The starting design is a nanobody set against a helical face of a tetratricopeptide repeat protein from Pseudomonadota. All structures and changes in binding described here are computational predictions, unconfirmed by measurement.

Target sequence: MTQGKIADILQARGQLEEALRIRTEELPVYERLGDVRSKAVTQGKIADILQARGQLEEALRIRTEEELPVYERLGDVRELLVCRAKIALNLLARKAPDDRQPANILLCLALAEAQRLGLPEAGQIAQILNHFEMDCGGAPLQPSGTANADQ

Starting nanobody: QVQLQESGGGLVMTGGSLRLSCAVSGRNVVLFLMAWFRQAPGKEREFVSGMNVLTGRTYSADSVKDRFTISRDKTKNTVYLQMNSLKPEDTAVYYCAASVRSRRGSWDSAGGYDYWGQGTQVTVSS

Computed backbone of the complex, before any changes:
Amino acid sequence: MTQGKIADILQARGQLEEALRIRTEELPVYERLGDVRSKAVTQGKIADILQARGQLEEALRIRTEEELPVYERLGDVRELLVCRAKIALNLLARKAPDDRQPANILLCLALAEAQRLGLPEAGQIAQILNHFEMDCGGAPLQPSGTANADQ
Amino acid sequence: QVQLQESGGGLVMTGGSLRLSCAVSGRNVVLFLMAWFRQAPGKEREFVSGMNVLTGRTYSADSVKDRFTISRDKTKNTVYLQMNSLKPEDTAVYYCAASVRSRRGSWDSAGGYDYWGQGTQVTVSS
């Protein structure tokens, strides 16, 4: 544990500076151990803290460049769908109109996977879509079939 | 499905400039990476410059980083390559490429890109 658990509690209590310090100190440990999965998970938690602090661009950089590629390489379907949903929320937090469409697409991909896997995240993602007045009627289908999809 | 269309190639003198454009059309996917590659006769396709289209971060090959700049116009859904101080060695077919995957360390690998344009010829003469 136990520092990761402490950081989770601190973040939930809004003590973002201390949570960030703890998470940042975890990274060299995972790097030295070669634990690419735990490093990516920790990077995602750092991005959550940075986003809560309003550092939206650095959070987005971490999610797209440090975190997501690891889950893609490992084939970690659950972490991948969660990361996609968090990228969508990161984009929406920037309040740029051009970000709405990619956010909608990412949320719909994540919803489809969460539903397919029977995960509780499906309910949460559906609520996010409803809050932003989005739907998946015209949104892309699950990419796992795109290599073999009909023309 | 995504379609990429390059334009802006042509004949230019050594030391001149060109701006290539890549118009992106299609829907239902999020592009994470876009890049320019080039292929000279008898050579393998090589990376020129790329961009994380969500953050705007860019990465260029060492051979062009002081002369070429990749940029994007979100309103026109278009990516550009500004090429300055052109040399005969820059003569090649230039290709626009895009990926629906965000791949660390794969920016310069052609195999990491899912969609390709048809290419536009750039010829730099003495």

Residues are numbered sequentially along each chain, without an antibody numbering scheme. In CDR1, Val30 and Phe32 cover a largely hydrophobic patch that includes the target's Leu68, Pro102, Ile105 and Leu106. In CDR2, Asn52 and Arg57 meet the target's Glu65, while Leu54 hydrogen bonds through its backbone to the target's Arg94. CDR3 lies along the target's Pro69 and Glu72, with Arg104 forming a salt bridge to target Glu66. Each candidate is built on and compared with the template, the best design so far.

## Candidate 1

The binder takes leucine in place of Asn52, phenylalanine in place of Thr55 and tyrosine in place of Trp107. Asn52 hydrogen bonds to the target's Thr64 and Glu65, Thr55 rests against its Leu60, and Trp107 makes no consistent contact.

This form is predicted to perform far worse than the template and is dropped. It has no reliable placement on the target. Leucine cannot supply the hydrogen bonds of Asn52, which is one possible cause.

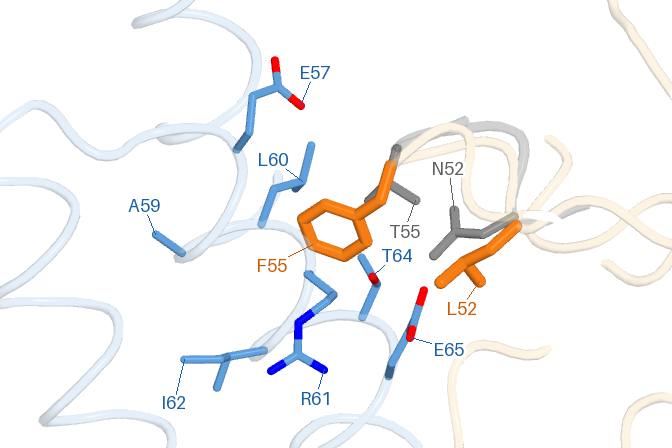
Leucine in place of Asn52 and phenylalanine in place of Thr55, overlaid near target Leu60, Thr64 and Glu65, with old side chains gray, new ones orange and target residues blue. In every panel, a dashed line is a polar contact in that particular model; the text follows the consensus of the predictions, so the two can differ.

## Candidate 2

Alanine goes in place of both Ser102 and Arg103. Ser102 hydrogen bonds to the backbone of target Thr64 and, through its own backbone, to target Glu72. Arg103 only grazes the target's Pro69 and Glu72.

The predicted effect on binding is favorable, and this becomes the template. Ala102 keeps the backbone bond and settles against the target's Leu68 and Pro69, while Ala103 stays peripheral. A methyl group may suit that nonpolar spot better than a hydroxyl, though neither change is tested alone. The gain comes despite Arg104 losing its salt bridge.

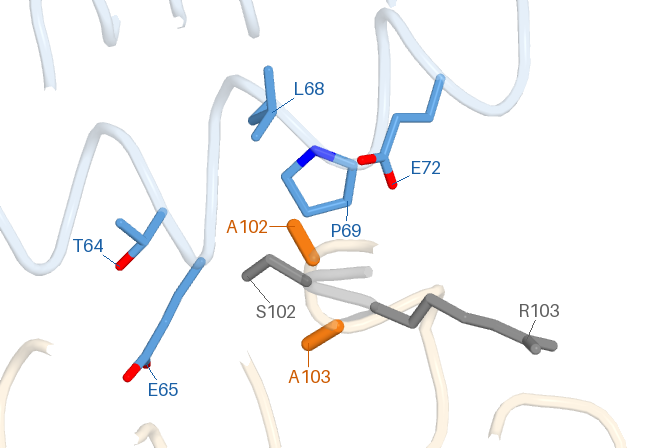
Alanine in place of Ser102 and Arg103, beside target Leu68, Pro69 and Glu72.

## Candidate 3

The changes are leucine in place of Arg27, proline in place of Phe32 and phenylalanine in place of Tyr59. Arg27 brushes target Gln101, Phe32 lies against target Thr64, Leu68 and Leu106, and Tyr59 hydrogen bonds to target Glu65.

Predicted affinity falls sharply, so the template stands. The model finds no convincing binding mode. Losing both the ring over the hydrophobic patch and the hydroxyl facing the glutamate could account for this, and proline may also distort CDR1.

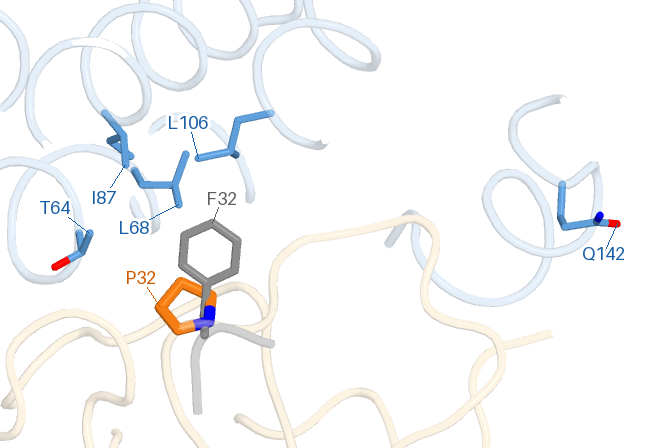
Proline in place of Phe32, near target Thr64, Leu68 and Leu106.

## Candidate 4

This candidate has isoleucine in place of Leu54, whose backbone bonds to target Arg94, and tryptophan in place of Tyr115, which has no regular contact.

The modelled interface is plausibly less stable, and neither change is kept. Ile54 lies against the target's Leu60 and Thr64 without the Arg94 bond, and Trp115 stays clear. Phe32 gains contact with target Ile87, and Ala103 a backbone bond to target Glu72. These additions do not compensate, perhaps because isoleucine's branching near the backbone fits the site less well.

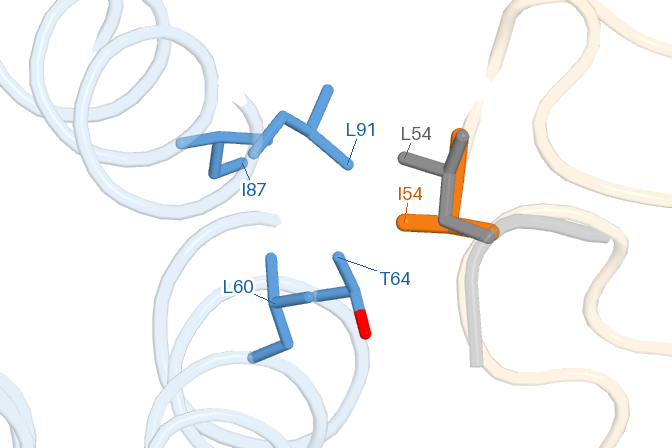
Isoleucine in place of Leu54, among target Leu60, Thr64, Ile87 and Leu91.

## Candidate 5

Threonine goes in place of Asn28, glycine in place of Asn52 and valine in place of Ala103. Asn52 bonds to target Thr64 and Glu65. Asn28 skims target Ile105 and Pro140, and Ala103 skims target Thr64 and Pro69.

Its predicted binding is judged much worse than the template's, and it is set aside. No dependable pose emerges. Glycine leaves position 52 with nothing to offer the glutamate, although the other changes may contribute.

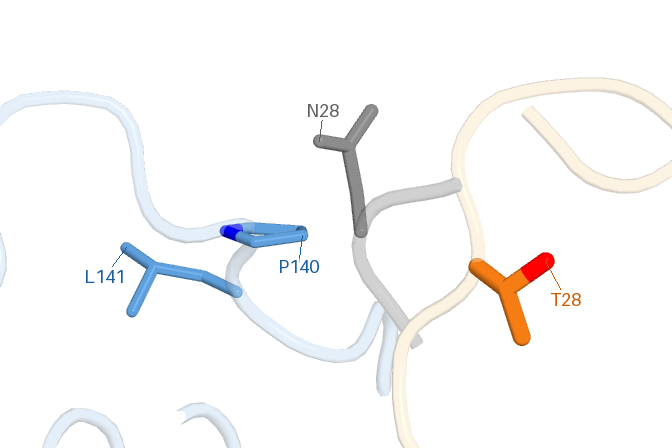
Threonine in place of Asn28, overlaid near target Pro140 and Leu141.

## Candidate 6

The binder takes asparagine in place of Arg27 and tyrosine in place of Arg57. Arg27 lightly touches target Gln101. Arg57 lies along target Arg61 and Glu65, forming a salt bridge with the glutamate.

The computed call on binding is strongly unfavorable, and the template is unchanged. The complex cannot be modelled with confidence. Tyrosine removes a like charge near target Arg61 but also gives up the salt bridge, which may matter more.

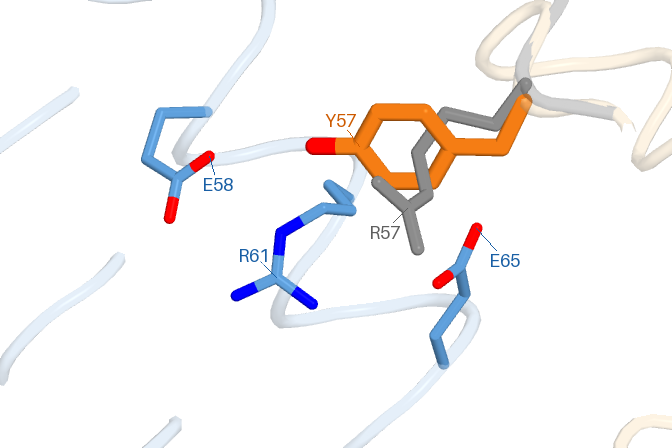
Tyrosine in place of Arg57, overlaid near target Glu58, Arg61 and Glu65.

## Candidate 7

Here arginine is in place of Phe32 and lysine in place of Arg104. Phe32 covers target Thr64, Leu68 and Leu106, while Arg104 now only grazes target Pro69 and Glu72.

This form is expected to bind far worse than the template and is discarded. Arg32 still touches target Leu68 and forms a salt bridge with target Glu72, but leaves the rest of the patch. Lys104 has no steady partner, and contacts from Arg57 to target Glu65 and from Ala102 to target Leu68 are reduced. An exposed ion pair is probably poor compensation for hydrophobic burial.

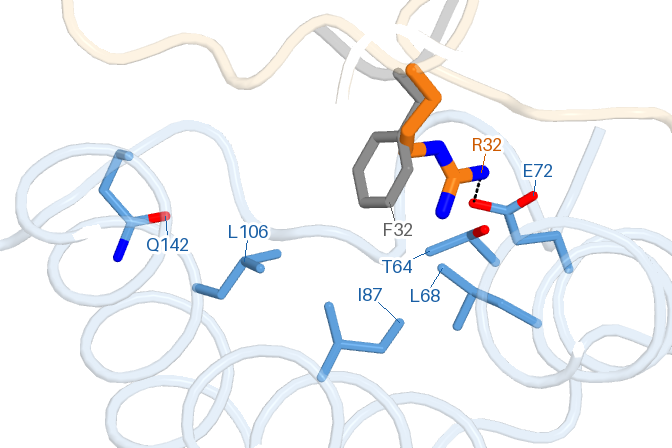
Arginine in place of Phe32, with target Leu68, Glu72 and Leu106.

## Candidate 8

The changes are methionine in place of Asn52, which bonds to target Thr64 and Glu65, and threonine in place of Arg101, which skirts target Glu72.

The effect is predicted to be unfavorable for binding, so the template stays. Thr101 sits against target Glu72 and Ala103 gains a backbone bond to it, but Met52 hardly reaches target Glu65. Tyr59 loses its bond to that glutamate, and Phe32 and Thr55 lose contact with target Thr64 and Arg61 respectively. Depriving Glu65 of polar partners is a likely cost.

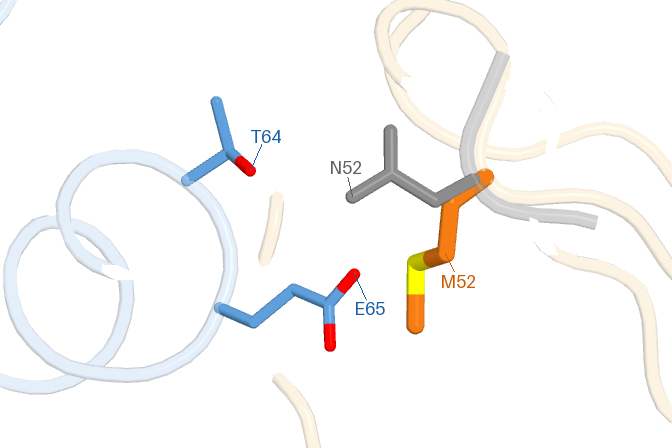
Methionine in place of Asn52, beside target Thr64 and Glu65.

## Candidate 9

Lysine goes in place of Arg27, isoleucine in place of Leu54 and proline in place of Tyr115. Arg27 brushes target Gln101, the Leu54 backbone bonds to target Arg94, and Tyr115 is off the interface.

Modelled affinity is greatly decreased, and nothing carries forward. Ile54 again meets target Leu60 and Thr64, this time keeping the Arg94 bond. Lys27 and Pro115 make no lasting contact, and Arg57 fits less closely against target Glu65. The contacts do not explain so large a drop, though proline might disturb the base of CDR3.

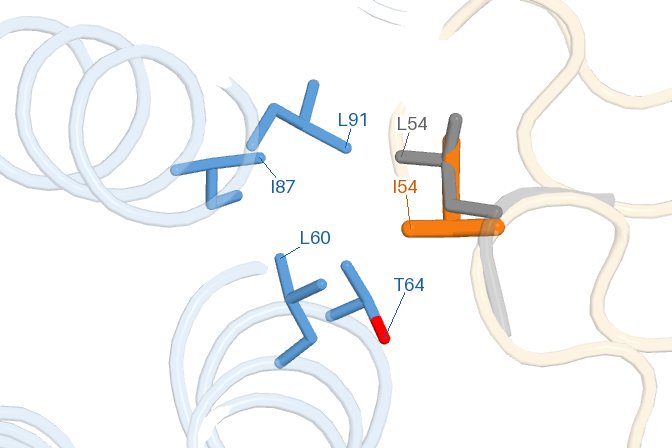
Isoleucine in place of Leu54, near target Leu60, Thr64 and Leu91.

## Candidate 10

This candidate has tryptophan in place of Phe32 and aspartate in place of Arg57. Phe32 sits on target Thr64, Leu68 and Leu106, and Arg57 pairs with target Glu65 beside target Arg61.

The predicted interface is much less stable, and both changes are dropped. No trustworthy pose is found. Aspartate would bring a negative charge toward the glutamate, and tryptophan may be too large for the patch.

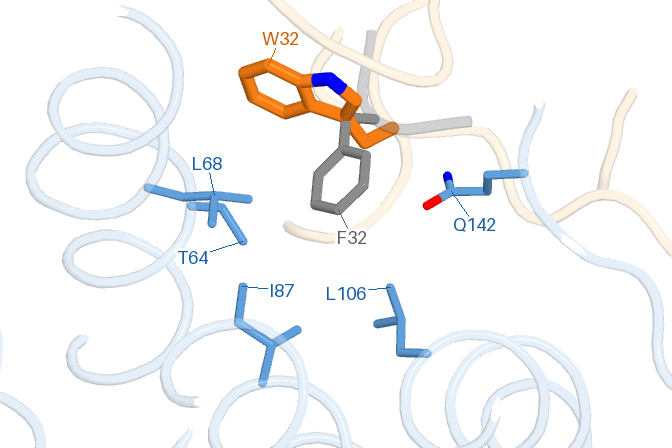
Tryptophan in place of Phe32, overlaid among target Thr64, Leu68, Ile87 and Leu106.

## Candidate 11

The binder takes arginine in place of Asn52, histidine in place of Arg104 and asparagine in place of Ser106. Asn52 bonds to target Thr64 and Glu65, Arg104 grazes target Pro69 and Glu72, and Ser106 has no regular contact.

Its binding is judged better in the prediction, making it the new template. Arg52 lies along target Glu65 and forms a salt bridge with it, alongside Arg57. Leu54 gains contact with target Leu91, while Tyr59 loses its bond to the glutamate and Thr55 its contact with target Arg61. His104 and Asn106 stay off the target, so the salt bridge is the likeliest explanation, although it is not isolated. Unlike the nonpolar replacements at 52, arginine keeps a polar partner on Glu65.

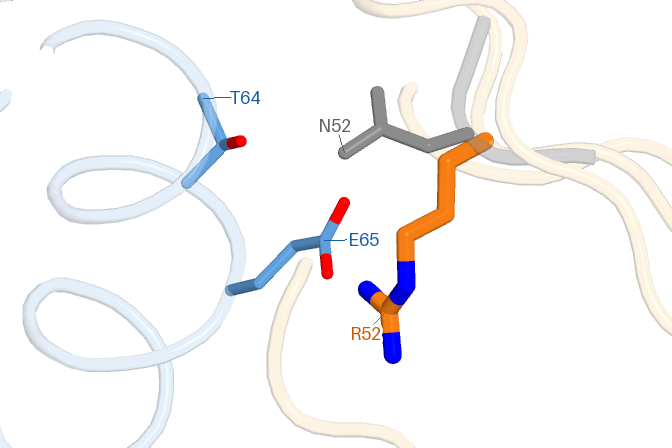
Arginine in place of Asn52, beside target Thr64 and Glu65.

## Candidate 12

Tyrosine goes in place of Arg57, which lies against target Arg61 and pairs with target Glu65, and histidine in place of Ala103, which now rests on target Pro69.

The predicted call is strongly unfavorable, and the template holds. The binder shifts position, and neither new residue keeps a steady contact. Arg52 apparently cannot hold the pose without Arg57, though histidine may also crowd CDR3.

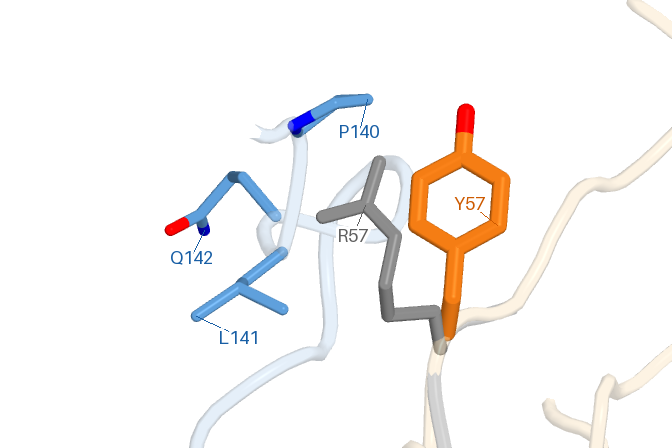
Tyrosine in place of Arg57, with the earlier binder overlaid on the new pose near target Pro140, Leu141 and Gln142.

## Candidate 13

The changes are tyrosine in place of Leu54 and valine in place of Ala102. Leu54 touches target Leu91 and bonds to target Arg94. Ala102 touches target Leu68 and Pro69 and bonds to target Glu72.

Against the target, this form is predicted to perform far worse, and it is not kept. Both backbone bonds survive and Tyr54 also reaches target Pro102, but Val102 loses target Leu68. Thr55 and Arg57 come away from target Leu60 and Arg61 respectively. The larger side chains may prop the loops off the helices.

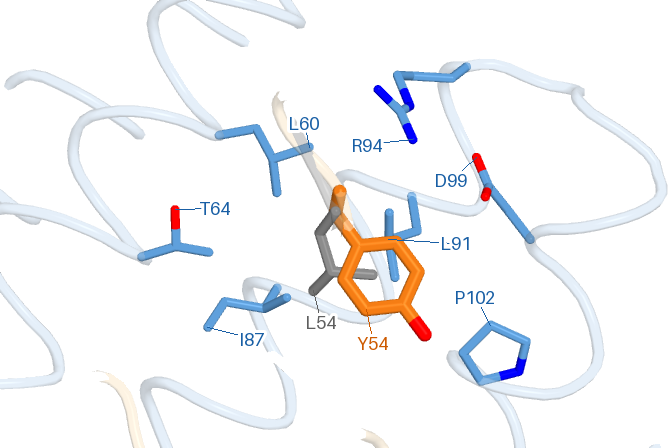
Tyrosine in place of Leu54, near target Leu91, Arg94 and Pro102.

## Candidate 14

This candidate has glycine in place of His104 and tyrosine in place of Trp107. Neither old residue contacts the target consistently.

The computed effect is favorable for binding, and both changes enter the template. Gly104 just brushes target Glu65 and Pro69, Tyr107 stays clear, and Arg57 no longer lies against target Arg61. These contacts explain little, though glycine may let CDR3 settle more easily. Tyr107 also appears in candidate 1, which suggests that the changes at 52 and 55 drive the result there.

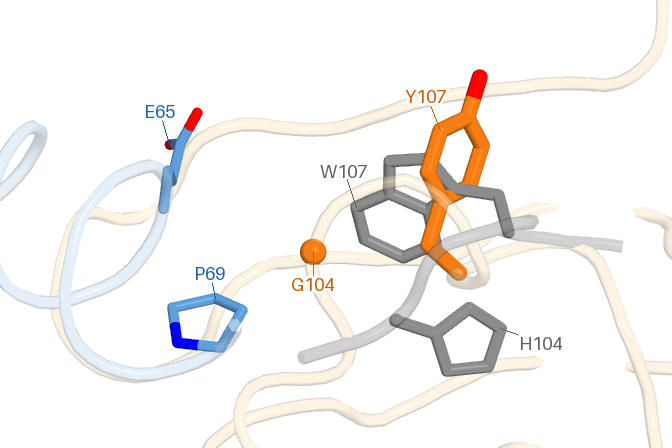
Glycine in place of His104 and tyrosine in place of Trp107, with the earlier binder overlaid on the new pose near target Glu65 and Pro69.

## Candidate 15

Methionine goes in place of Val30 and tryptophan in place of Leu54. Val30 nestles against target Pro102, Ile105 and Leu106. Leu54 touches target Leu91 and Pro102 and bonds to target Arg94.

Affinity is predicted to fall steeply, leaving the template as it is. The model gives no reliable placement. Both residues grow beside the same target proline, so crowding is a reasonable guess.

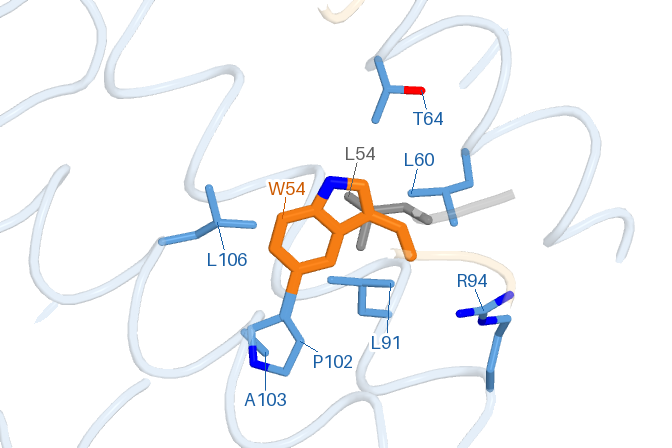
Tryptophan in place of Leu54, among target Leu91, Arg94, Pro102 and Leu106.

## Candidate 16

The binder takes glutamine in place of Val100, which skims target Glu72, and isoleucine in place of Arg101, which lies against it.

The interface is expected to be far less stable, and the changes are discarded. No credible pose is obtained. Isoleucine removes a positive charge beside the glutamate, as threonine does in candidate 8, but an altered loop shape could also be responsible.

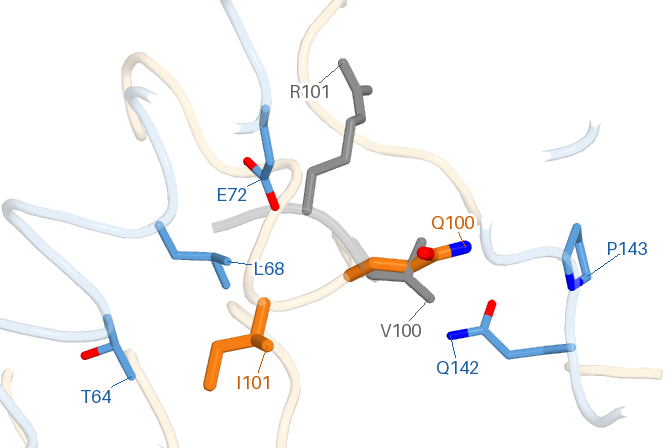
Glutamine in place of Val100 and isoleucine in place of Arg101, overlaid near target Leu68 and Glu72.

## Candidate 17

The changes are proline in place of Arg52, aspartate in place of Leu54 and asparagine in place of Arg57. Both arginines form salt bridges with target Glu65, while Leu54 touches target Leu91 and Pro102 and bonds to target Arg94.

Predicted binding is judged much worse, and the template is retained. The binder finds no settled position, probably because CDR2 loses its salt bridges and puts a charge into a hydrophobic site.

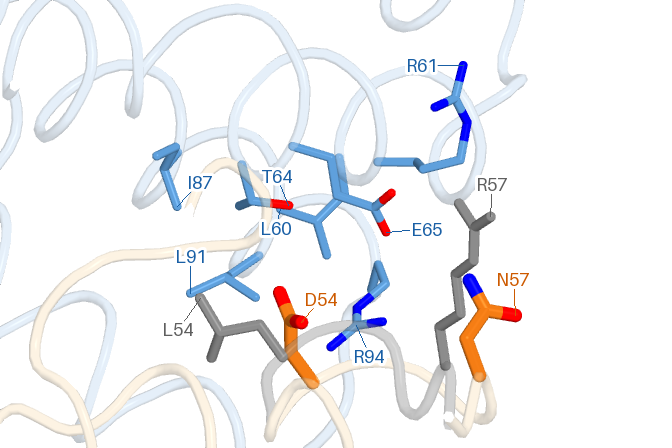
Aspartate in place of Leu54 and asparagine in place of Arg57, overlaid near target Arg61, Glu65, Leu91 and Arg94.

## The resulting design

The best design is candidate 14, which has a confidently modelled interface and is predicted to bind far better than the start. It differs from the start by Arg52, Ala102, Ala103, Gly104, Asn106 and Tyr107.

Final sequence: QVQLQESGGGLVMTGGSLRLSCAVSGRNVVLFLMAWFRQAPGKEREFVSGMRVLTGRTYSADSVKDRFTISRDKTKNTVYLQMNSLKPEDTAVYYCAASVRAAGGNYDSAGGYDYWGQGTQVTVSS

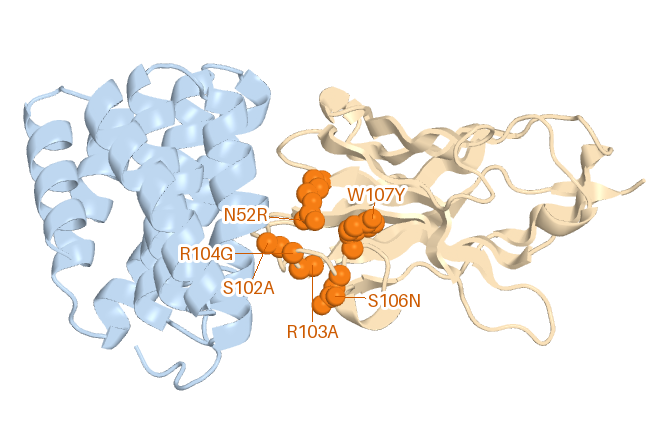
The whole final complex, with the target pale blue, the binder pale orange and side chains that differ from the start as orange spheres.

## What the target wants

The predictions favor positive charge at the target's Glu65, supplied by arginines at binder positions 52 and 57. Arg57 appears worth keeping despite the nearby target Arg61.

They also favor hydrophobic side chains of the existing size: Val30 against target Pro102, Ile105 and Leu106, Phe32 over target Thr64, Leu68 and Leu106, and Leu54 against target Leu91 and Pro102 with its backbone bonded to target Arg94. Around this core, Asn28 meets target Leu141, Thr55 meets target Leu60, and framework Lys74 meets target Asp98.

In CDR3, the favored arrangement is Arg101 beside target Glu72, followed by small residues at 102 to 104. Ala102 fits against target Leu68 and Pro69 and bonds to Glu72 through its backbone.

The predictions disfavor nonpolar residues at 52, loss of the charge at 57, replacement of Phe32 or Leu54, and extra bulk at 30, 102 or 103. Because every candidate combines changes, these preferences are inferred from patterns and are not established for any single position.